# Fitting a minibinder to an MmcQ/YjbR family protein

The target is an MmcQ/YjbR family DNA-binding protein from Leuconostoc pseudomesenteroides. Its binding site is a patch of strands bordered by loops, and the binder is an 80-residue helical protein. All structures here are predicted, and every verdict on binding is computed from them rather than measured.

Target: MTNNRHRDRIKHFTAFGQNLPHAKVYYREDWQIIYFELAGKMFGLMSPTLSDTAIITLKGNPDSNEELRDLYADISAGYHVNKRHWISVKLNTEELSDQEIDAMIKQSYLLVVNNLPVNIRQRITENNL

Starting binder: MSESFERILAKYPKYYDELERLLREALETGSMDEVDAFFERLDREGEANESADDEEEQVFMFYMLEQYLQAKAEIEKRRQ

Each step alters the working design, the best so far. Changed residues belong to the binder, and the residues they touch belong to the target.

## 1. What does Ser4→Phe + Leu69→Ser do?

Ser4, in helix 1, rests against target Asp30. Leu69, in helix 4, lies on Thr53 and Lys90.

Prediction: Binding is much weaker. Phe4 moves to Trp31, while Ser69 keeps only Thr53. Shrinking the leucine may cost useful nonpolar cover.

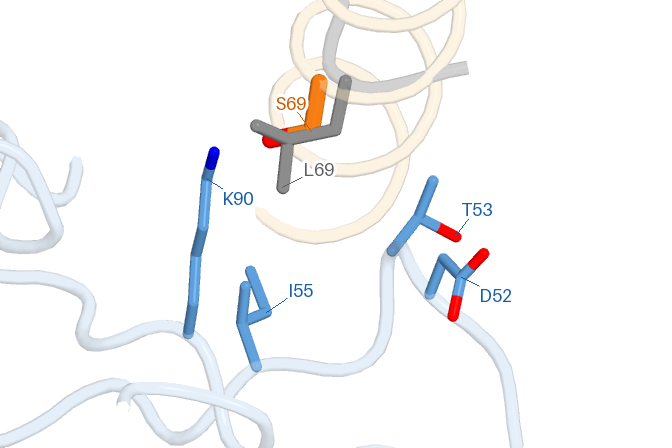
Leu69→Ser near target Thr53, Ile55 and Lys90, with the old side chain gray, the new one orange and target residues blue. In every panel, a dashed line is a polar contact in that particular model; a bond that most other predictions lack is treated as absent in the text.

## 2. How does Glu66→Asn + Leu69→Ser fare?

The same leucine change comes with one at Glu66, which hydrogen-bonds from helix 4 to target Ser47 and touches Ile55.

Prediction: The modelled interaction gets far weaker. Asn66 bonds to the Gln32 backbone and Ser69 to Thr53, but these bonds apparently cannot replace the longer side chains' contacts.

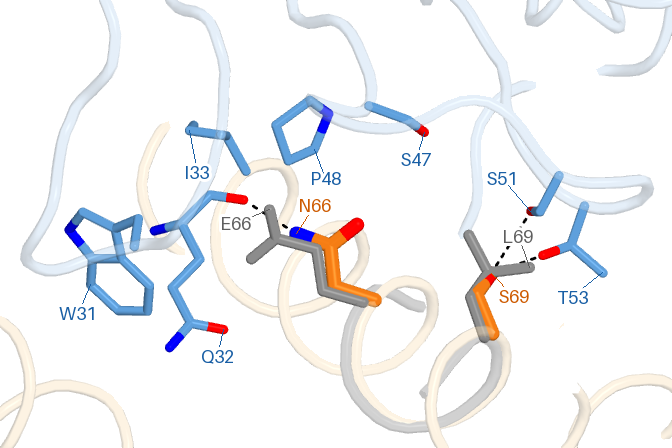
Glu66→Asn + Leu69→Ser near target Gln32, Ser47 and Thr53, with the old binder overlaid on the new pose.

## 3. What comes of Glu57→Ala + Phe62→Tyr + Leu65→Phe?

All lie in helix 4. Glu57 bonds to target His80 and touches Val81. Phe62 sits among Ile33, Leu45, Met46, Ser47 and Ile55, and Leu65 meets Ile55 and Ser76.

Prediction: The combination is computed to be unfavorable. Ala57 loses contact, Tyr62 bonds to Ser47, and Phe65 reaches Ser88. Two enlarged side chains may crowd this patch.

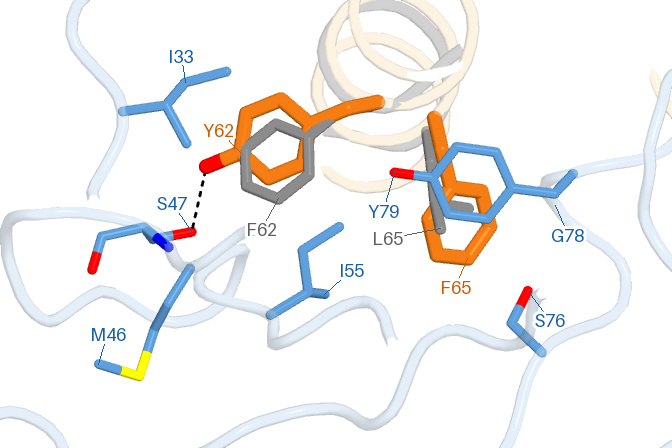
Phe62→Tyr + Leu65→Phe beside target Ile33, Ser47, Ile55 and Ser76.

## 4. What about Leu42→Val + Asp53→Phe?

Leu42, in helix 3, leans on target His80. Asp53, in a loop, grazes Asn82.

Prediction: Binding is weaker. Val42 hardly reaches His80, while Phe53 settles on target Met42 and Trp86. The new packing may not repay the loss of an acid near the target's lysines.

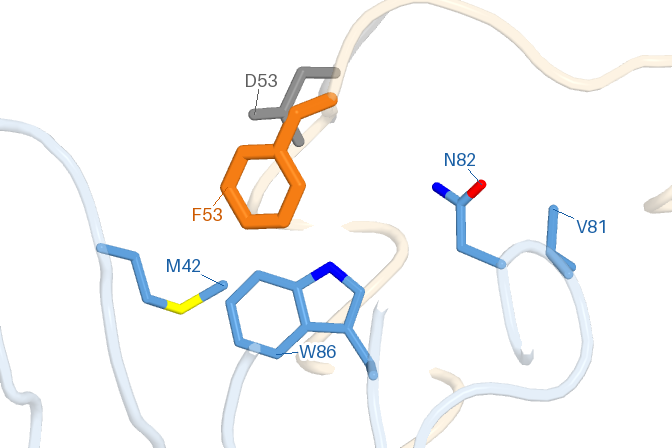
Asp53→Phe beside target Met42, Asn82 and Trp86.

## 5. Where does Ser2→His + Glu50→Gln + Val59→Asn lead?

Among the loop residues, Ser2 skims target Asp30 and Gln32, and Glu50 has no lasting partner. Val59, in helix 4, lies against Trp31.

Prediction: Binding is far weaker. The binder shifts, Gln50 bonds to Arg84, and Asn59 bonds to Tyr35, which binder Glu55 releases. A polar amide may be a poor fit among these aromatic rings.

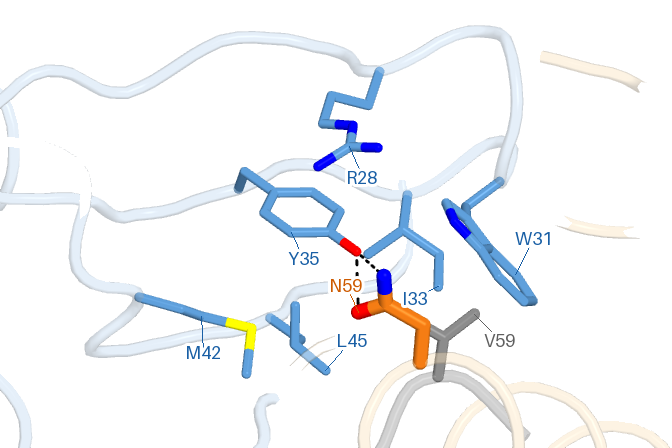
Val59→Asn near target Trp31, Tyr35 and Leu45.

## 6. What happens with Glu55→Asp + Glu56→Leu + Glu57→Lys?

In helix 4, Glu55 packs against and bonds to target Tyr35 and Met42, the latter through its backbone. Glu56 brushes Trp31, and Glu57 bonds to His80.

Prediction: The set is computed to be harmful. Leu56 packs against Trp31, and Lys57 keeps only Val81. Asp55 still bonds to Tyr35 but seems too short for the Met42 backbone.

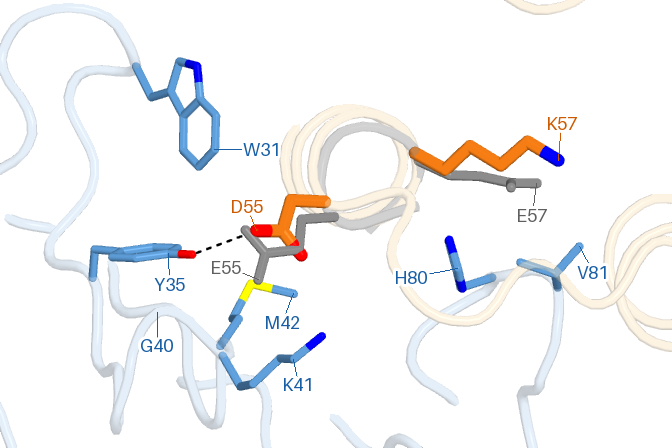
Glu55→Asp + Glu57→Lys near target Tyr35, Met42, His80 and Val81.

## 7. How does the target take Tyr63→Asn + Gln70→Met?

On helix 4, Tyr63 bonds to the backbone of target Trp31 and covers Ile33. Gln70 just reaches Thr53.

Prediction: The modelled interaction weakens. Met70 rests on Thr53, but Asn63 scarcely meets Ile33. Losing the ring's reach and surface is a plausible cause.

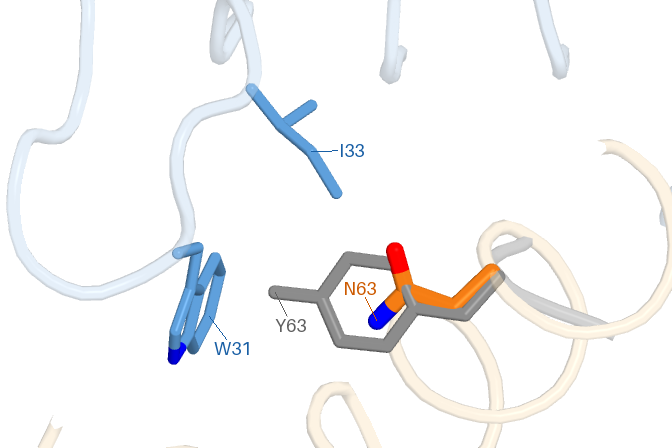
Tyr63→Asn beside target Trp31 and Ile33.

## 8. What follows from Asp43→Ser + Glu57→Ala?

Asp43, in helix 3, lightly touches target Tyr79 and Arg84. Glu57 holds His80 and Val81.

Prediction: Binding is about the same, and the starting sequence remains the working design. Ala57 lets go, while Ser43 bonds to the His80 backbone. Either the glutamate's bonds matter little or the serine compensates.

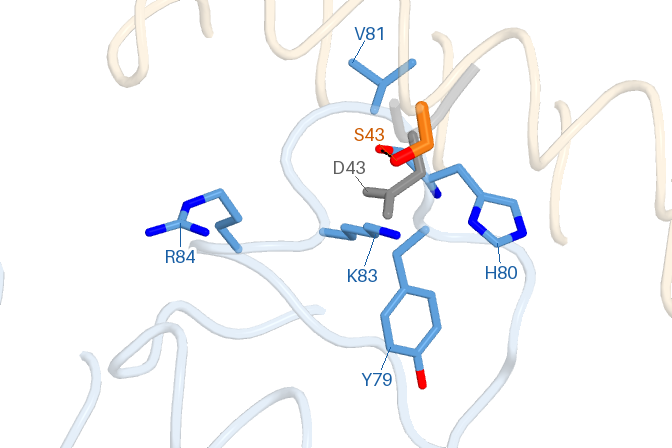
Asp43→Ser near target Tyr79, His80 and Arg84.

## 9. What is the effect of Glu57→Asp + Phe62→Ile?

Glu57 reaches the target's His80 loop, and Phe62 occupies the patch around Ile33, Leu45 and Ile55.

Prediction: The pair is computed to be highly unfavorable. Asp57 makes no stable contact. Ile62 reaches target Thr57 but leaves Met46 and Ser47, suggesting that a flat ring fits here better than a branched chain.

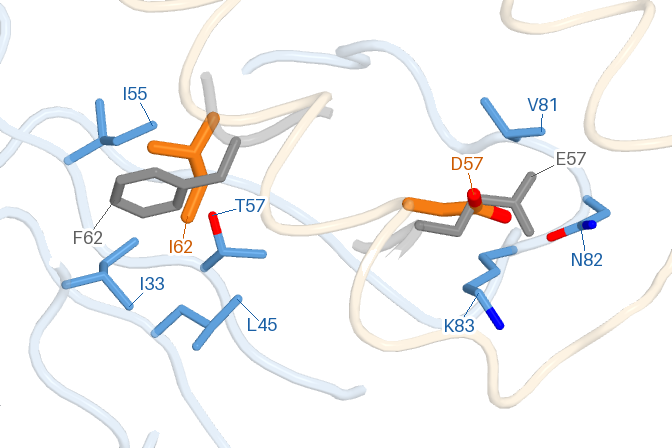
Glu57→Asp + Phe62→Ile near target Ile33, Leu45, Ile55 and Val81.

## 10. What does Asp54→Ile + Glu56→Met + Val59→Met bring?

Loop residue Asp54 has no regular partner. Glu56 grazes target Trp31, and Val59 sits against it.

Prediction: Binding is much weaker. No reliable pose emerges, so contacts cannot explain the result.

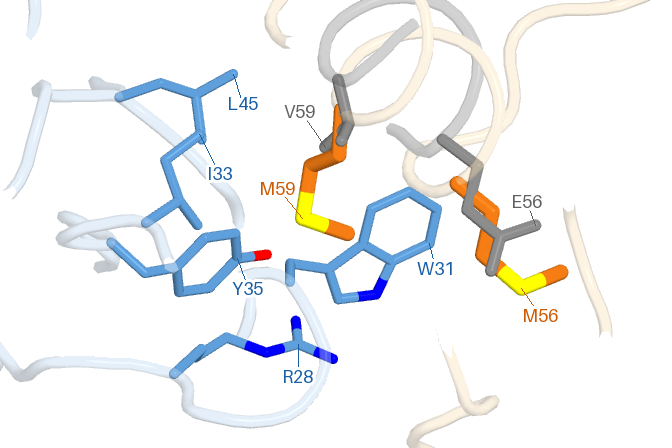
Glu56→Met + Val59→Met near target Trp31, Ile33 and Tyr35.

## 11. How does Phe39→Ile + Leu42→Arg + Glu57→Leu play out?

In helix 3, Phe39 makes no steady contact and Leu42 touches target His80. Glu57 bonds to that same histidine.

Prediction: Binding is stronger, and all three changes enter the working design. Ile39 brushes His80, Arg42 has no fixed partner, and Leu57 lies on Val81. Leucine may suit that nonpolar neighbor, though no change can be credited alone.

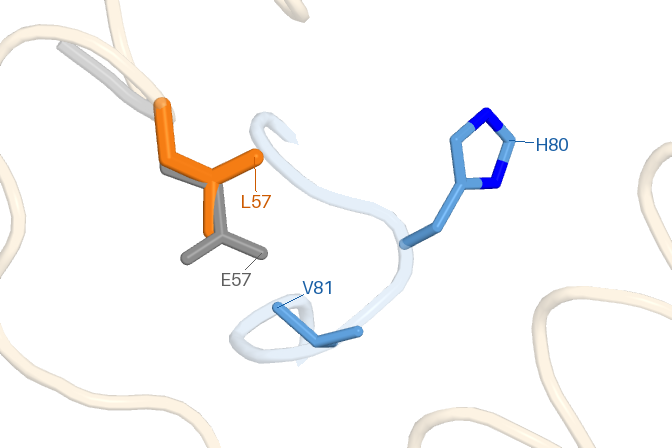
Glu57→Leu beside target His80 and Val81.

## 12. What about Ile8→Gly + Asp43→Ile?

In the working design, Ile8 of helix 1 packs against target Trp31. Asp43 now bonds to His80 and forms a salt bridge with Lys83.

Prediction: The modelled interaction gets much weaker. Gly8 loses Trp31, and Ile43 touches Val81 and Lys83 without pairing charges. Both losses could matter, and glycine also tends to loosen helices.

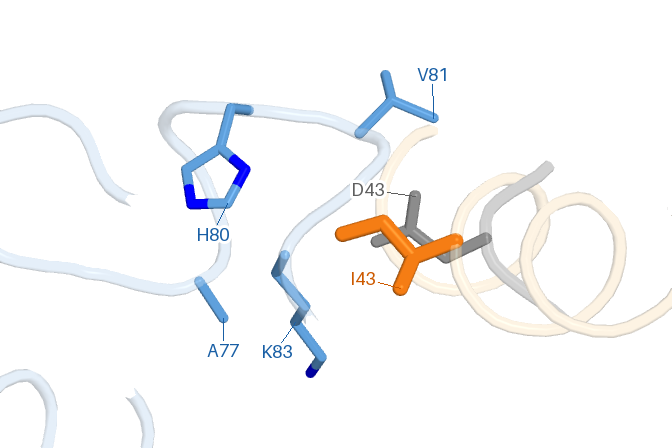
Asp43→Ile near target His80, Val81 and Lys83.

## 13. What results from Glu50→Arg + Leu57→Ile + Met61→Ile?

Glu50 skims target Asn82. On helix 4, Leu57 meets Val81, and Met61 covers Tyr79 and His80.

Prediction: Binding is weaker. Arg50 and Ile57 find no steady partners, and Ile61 trades His80 for Gly78. Isoleucine branches close to the backbone, which may limit its reach toward this loop.

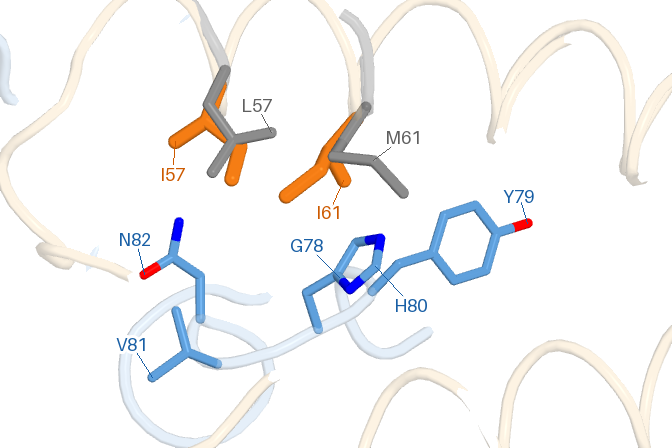
Leu57→Ile + Met61→Ile beside target Gly78, Tyr79, His80 and Val81.

## 14. Does Ser4→Ala + Glu56→Leu make a difference?

Ser4 lies on target Asp30, and Glu56 is at the edge of Trp31.

Prediction: The changes are computed to be harmful. Ala4 keeps Asp30 and Leu56 packs against Trp31, so the contacts offer no clear reason.

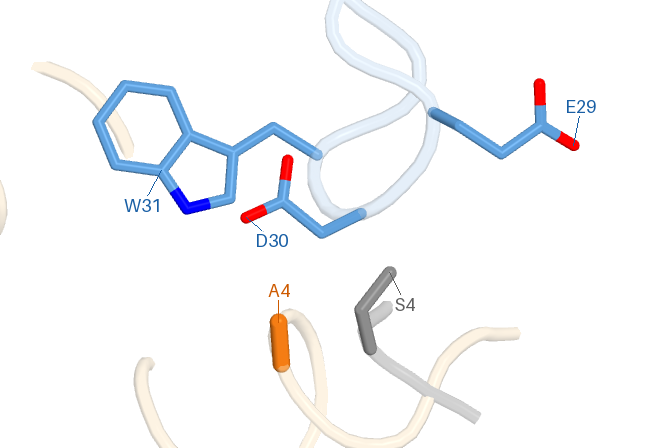
Ser4→Ala near target Glu29, Asp30 and Trp31.

## 15. How does Ile39→Val + Glu56→Ser + Glu66→Asp fare?

Ile39 and Glu56 lightly touch target His80 and Trp31, respectively. Glu66 bonds to Ser47 and lies on Ile55.

Prediction: Binding weakens. Val39 meets Tyr79 and His80, Ser56 loses contact, and Asp66 only brushes Thr53. Aspartate retains the charge but probably lacks the length to reach Ser47.

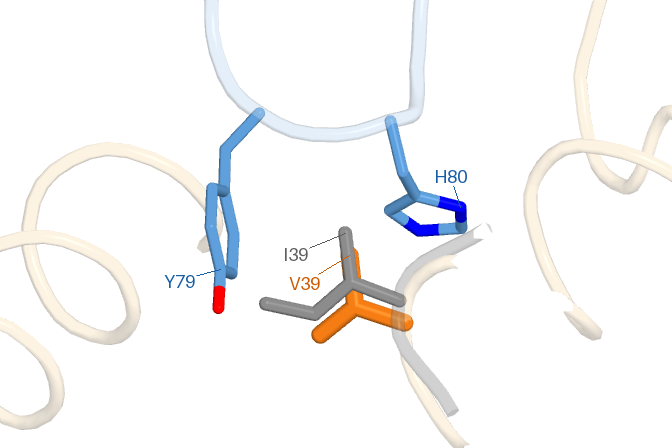
Ile39→Val beside target Tyr79 and His80.

## 16. What happens with Ala48→Phe + Phe62→His?

Loop residue Ala48 has no steady contact. Phe62 touches target Ile33, Leu45, Met46, Ser47, Ile55 and Thr57.

Prediction: The modelled interaction gets stronger, and both changes are carried forward. Phe48 only grazes Asn82. His62 preserves the nonpolar contacts and bonds to Ser47 and Thr57, while binder Tyr63 releases Trp31 and Ile33. A compact polar ring seems suited to this hydroxyl-lined patch, although Phe48 may contribute too.

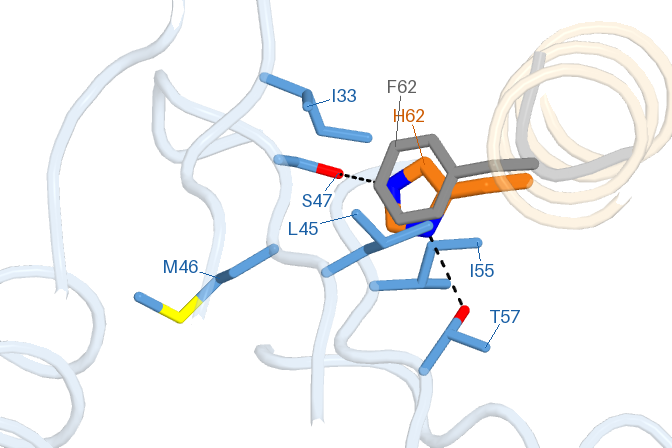
Phe62→His among target Ile33, Leu45, Ser47, Ile55 and Thr57.

## 17. What does Arg42→Leu + Gln58→Ala do?

Binder Arg42 has no lasting contact. Gln58, in helix 4, lies against target Met42 and Trp86.

Prediction: The pair is computed to be unfavorable. Leu42 also finds no partner, and Ala58 keeps only Trp86. The smaller side chain probably leaves a gap over the methionine.

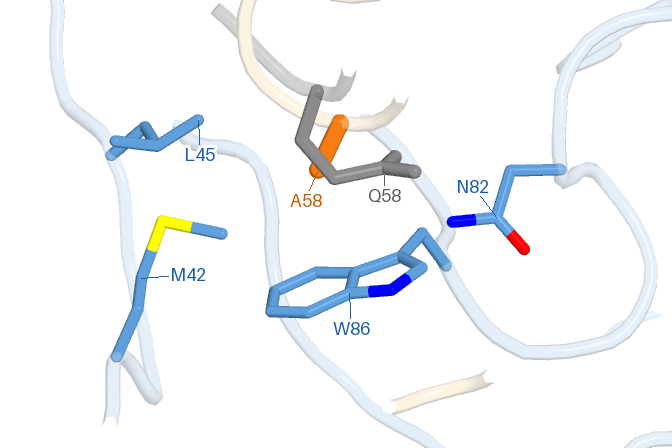
Gln58→Ala beside target Met42 and Trp86.

## 18. What comes of Phe48→Trp + Glu66→Asn?

Phe48 brushes target Asn82, while Glu66 engages Ser47 and Ile55.

Prediction: Binding is weaker. Trp48 reaches Val81, and Asn66 bonds to Thr53 instead. Binder His62 also loses its Ser47 bond, and leaving that serine without either partner may be the cost.

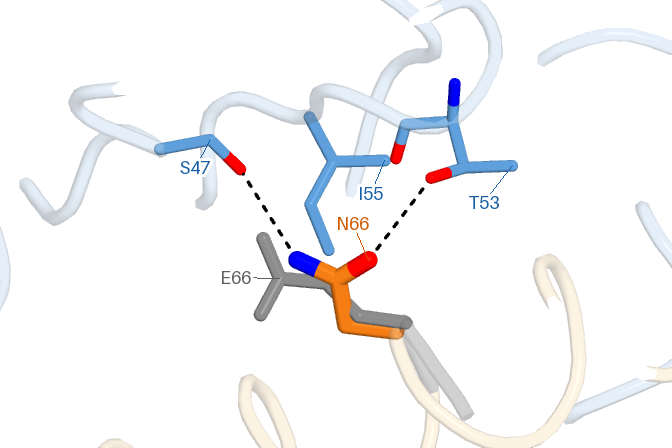
Glu66→Asn near target Ser47, Thr53 and Ile55.

## 19. Where does Glu56→Arg + Met64→Arg + Glu66→Leu lead?

Along helix 4, Glu56 now packs against target Trp31, Met64 against Tyr79, and Glu66 against Ile55 while bonding to Ser47.

Prediction: The set is computed to be very harmful. Arg56 largely leaves Trp31, Arg64 stays on Tyr79, and Leu66 keeps Ile55 but cannot bond to Ser47. The binder's N-terminus also releases Asp30. Added positive charge may be unwelcome on this lysine-bearing face.

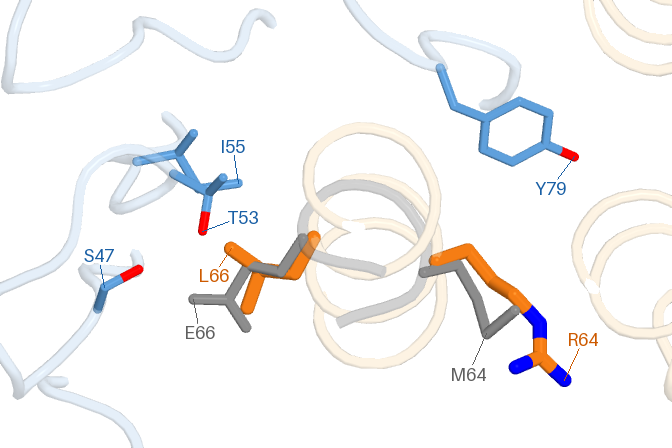
Met64→Arg + Glu66→Leu near target Ser47, Ile55 and Tyr79.

## What this target wants from a binder

The best design comes from step 16 and carries Phe39→Ile + Leu42→Arg + Ala48→Phe + Glu57→Leu + Phe62→His. Its predicted binding is stronger than the starting binder's, with a confidently modelled interface.

Final binder: MSESFERILAKYPKYYDELERLLREALETGSMDEVDAFIERRDREGEFNESADDEELQVFMHYMLEQYLQAKAEIEKRRQ

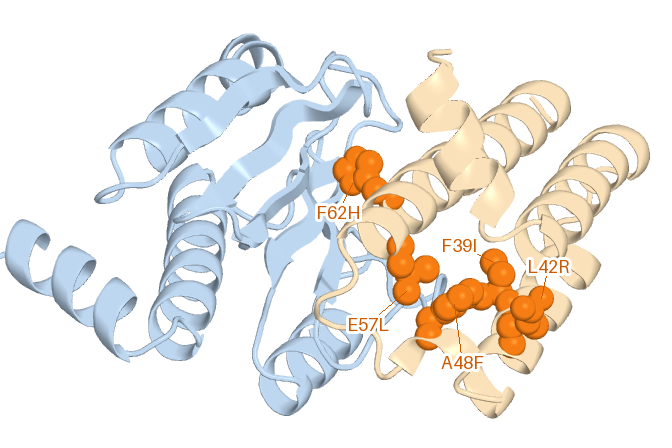
The final complex, with the target pale blue, the binder pale orange and the changed side chains as orange spheres.

Because changes came in groups, preferences at single positions are inferences. Helix 4 carries most of the interface. There the predictions favor a compact ring at binder position 62, with histidine packing among target Ile33, Leu45 and Ile55 while bonding to Ser47 and Thr57. They favor full-length glutamates at 55, for target Tyr35 and Met42, and at 66, for Ser47. Binder Gln58, Val59, Met61, Leu65 and Leu69 supply the surrounding packing, and leucine is the choice at 57.

At the edges, the models favor nonpolar cover for target Trp31 from binder Phe5 and Ile8, and an acid at binder 43 facing Lys83. Binder Asp53 pairs with target Lys59, while Met64 and Tyr68 cover Tyr79.

The predictions argue against shortening binder residues 55, 58, 66 or 69, placing isoleucine at 61 or 62, or replacing Glu56 or Val59 with the residues tried. New hydrogen bonds alone are no guarantee: designs that gain them while giving up existing packing are often predicted to bind more weakly.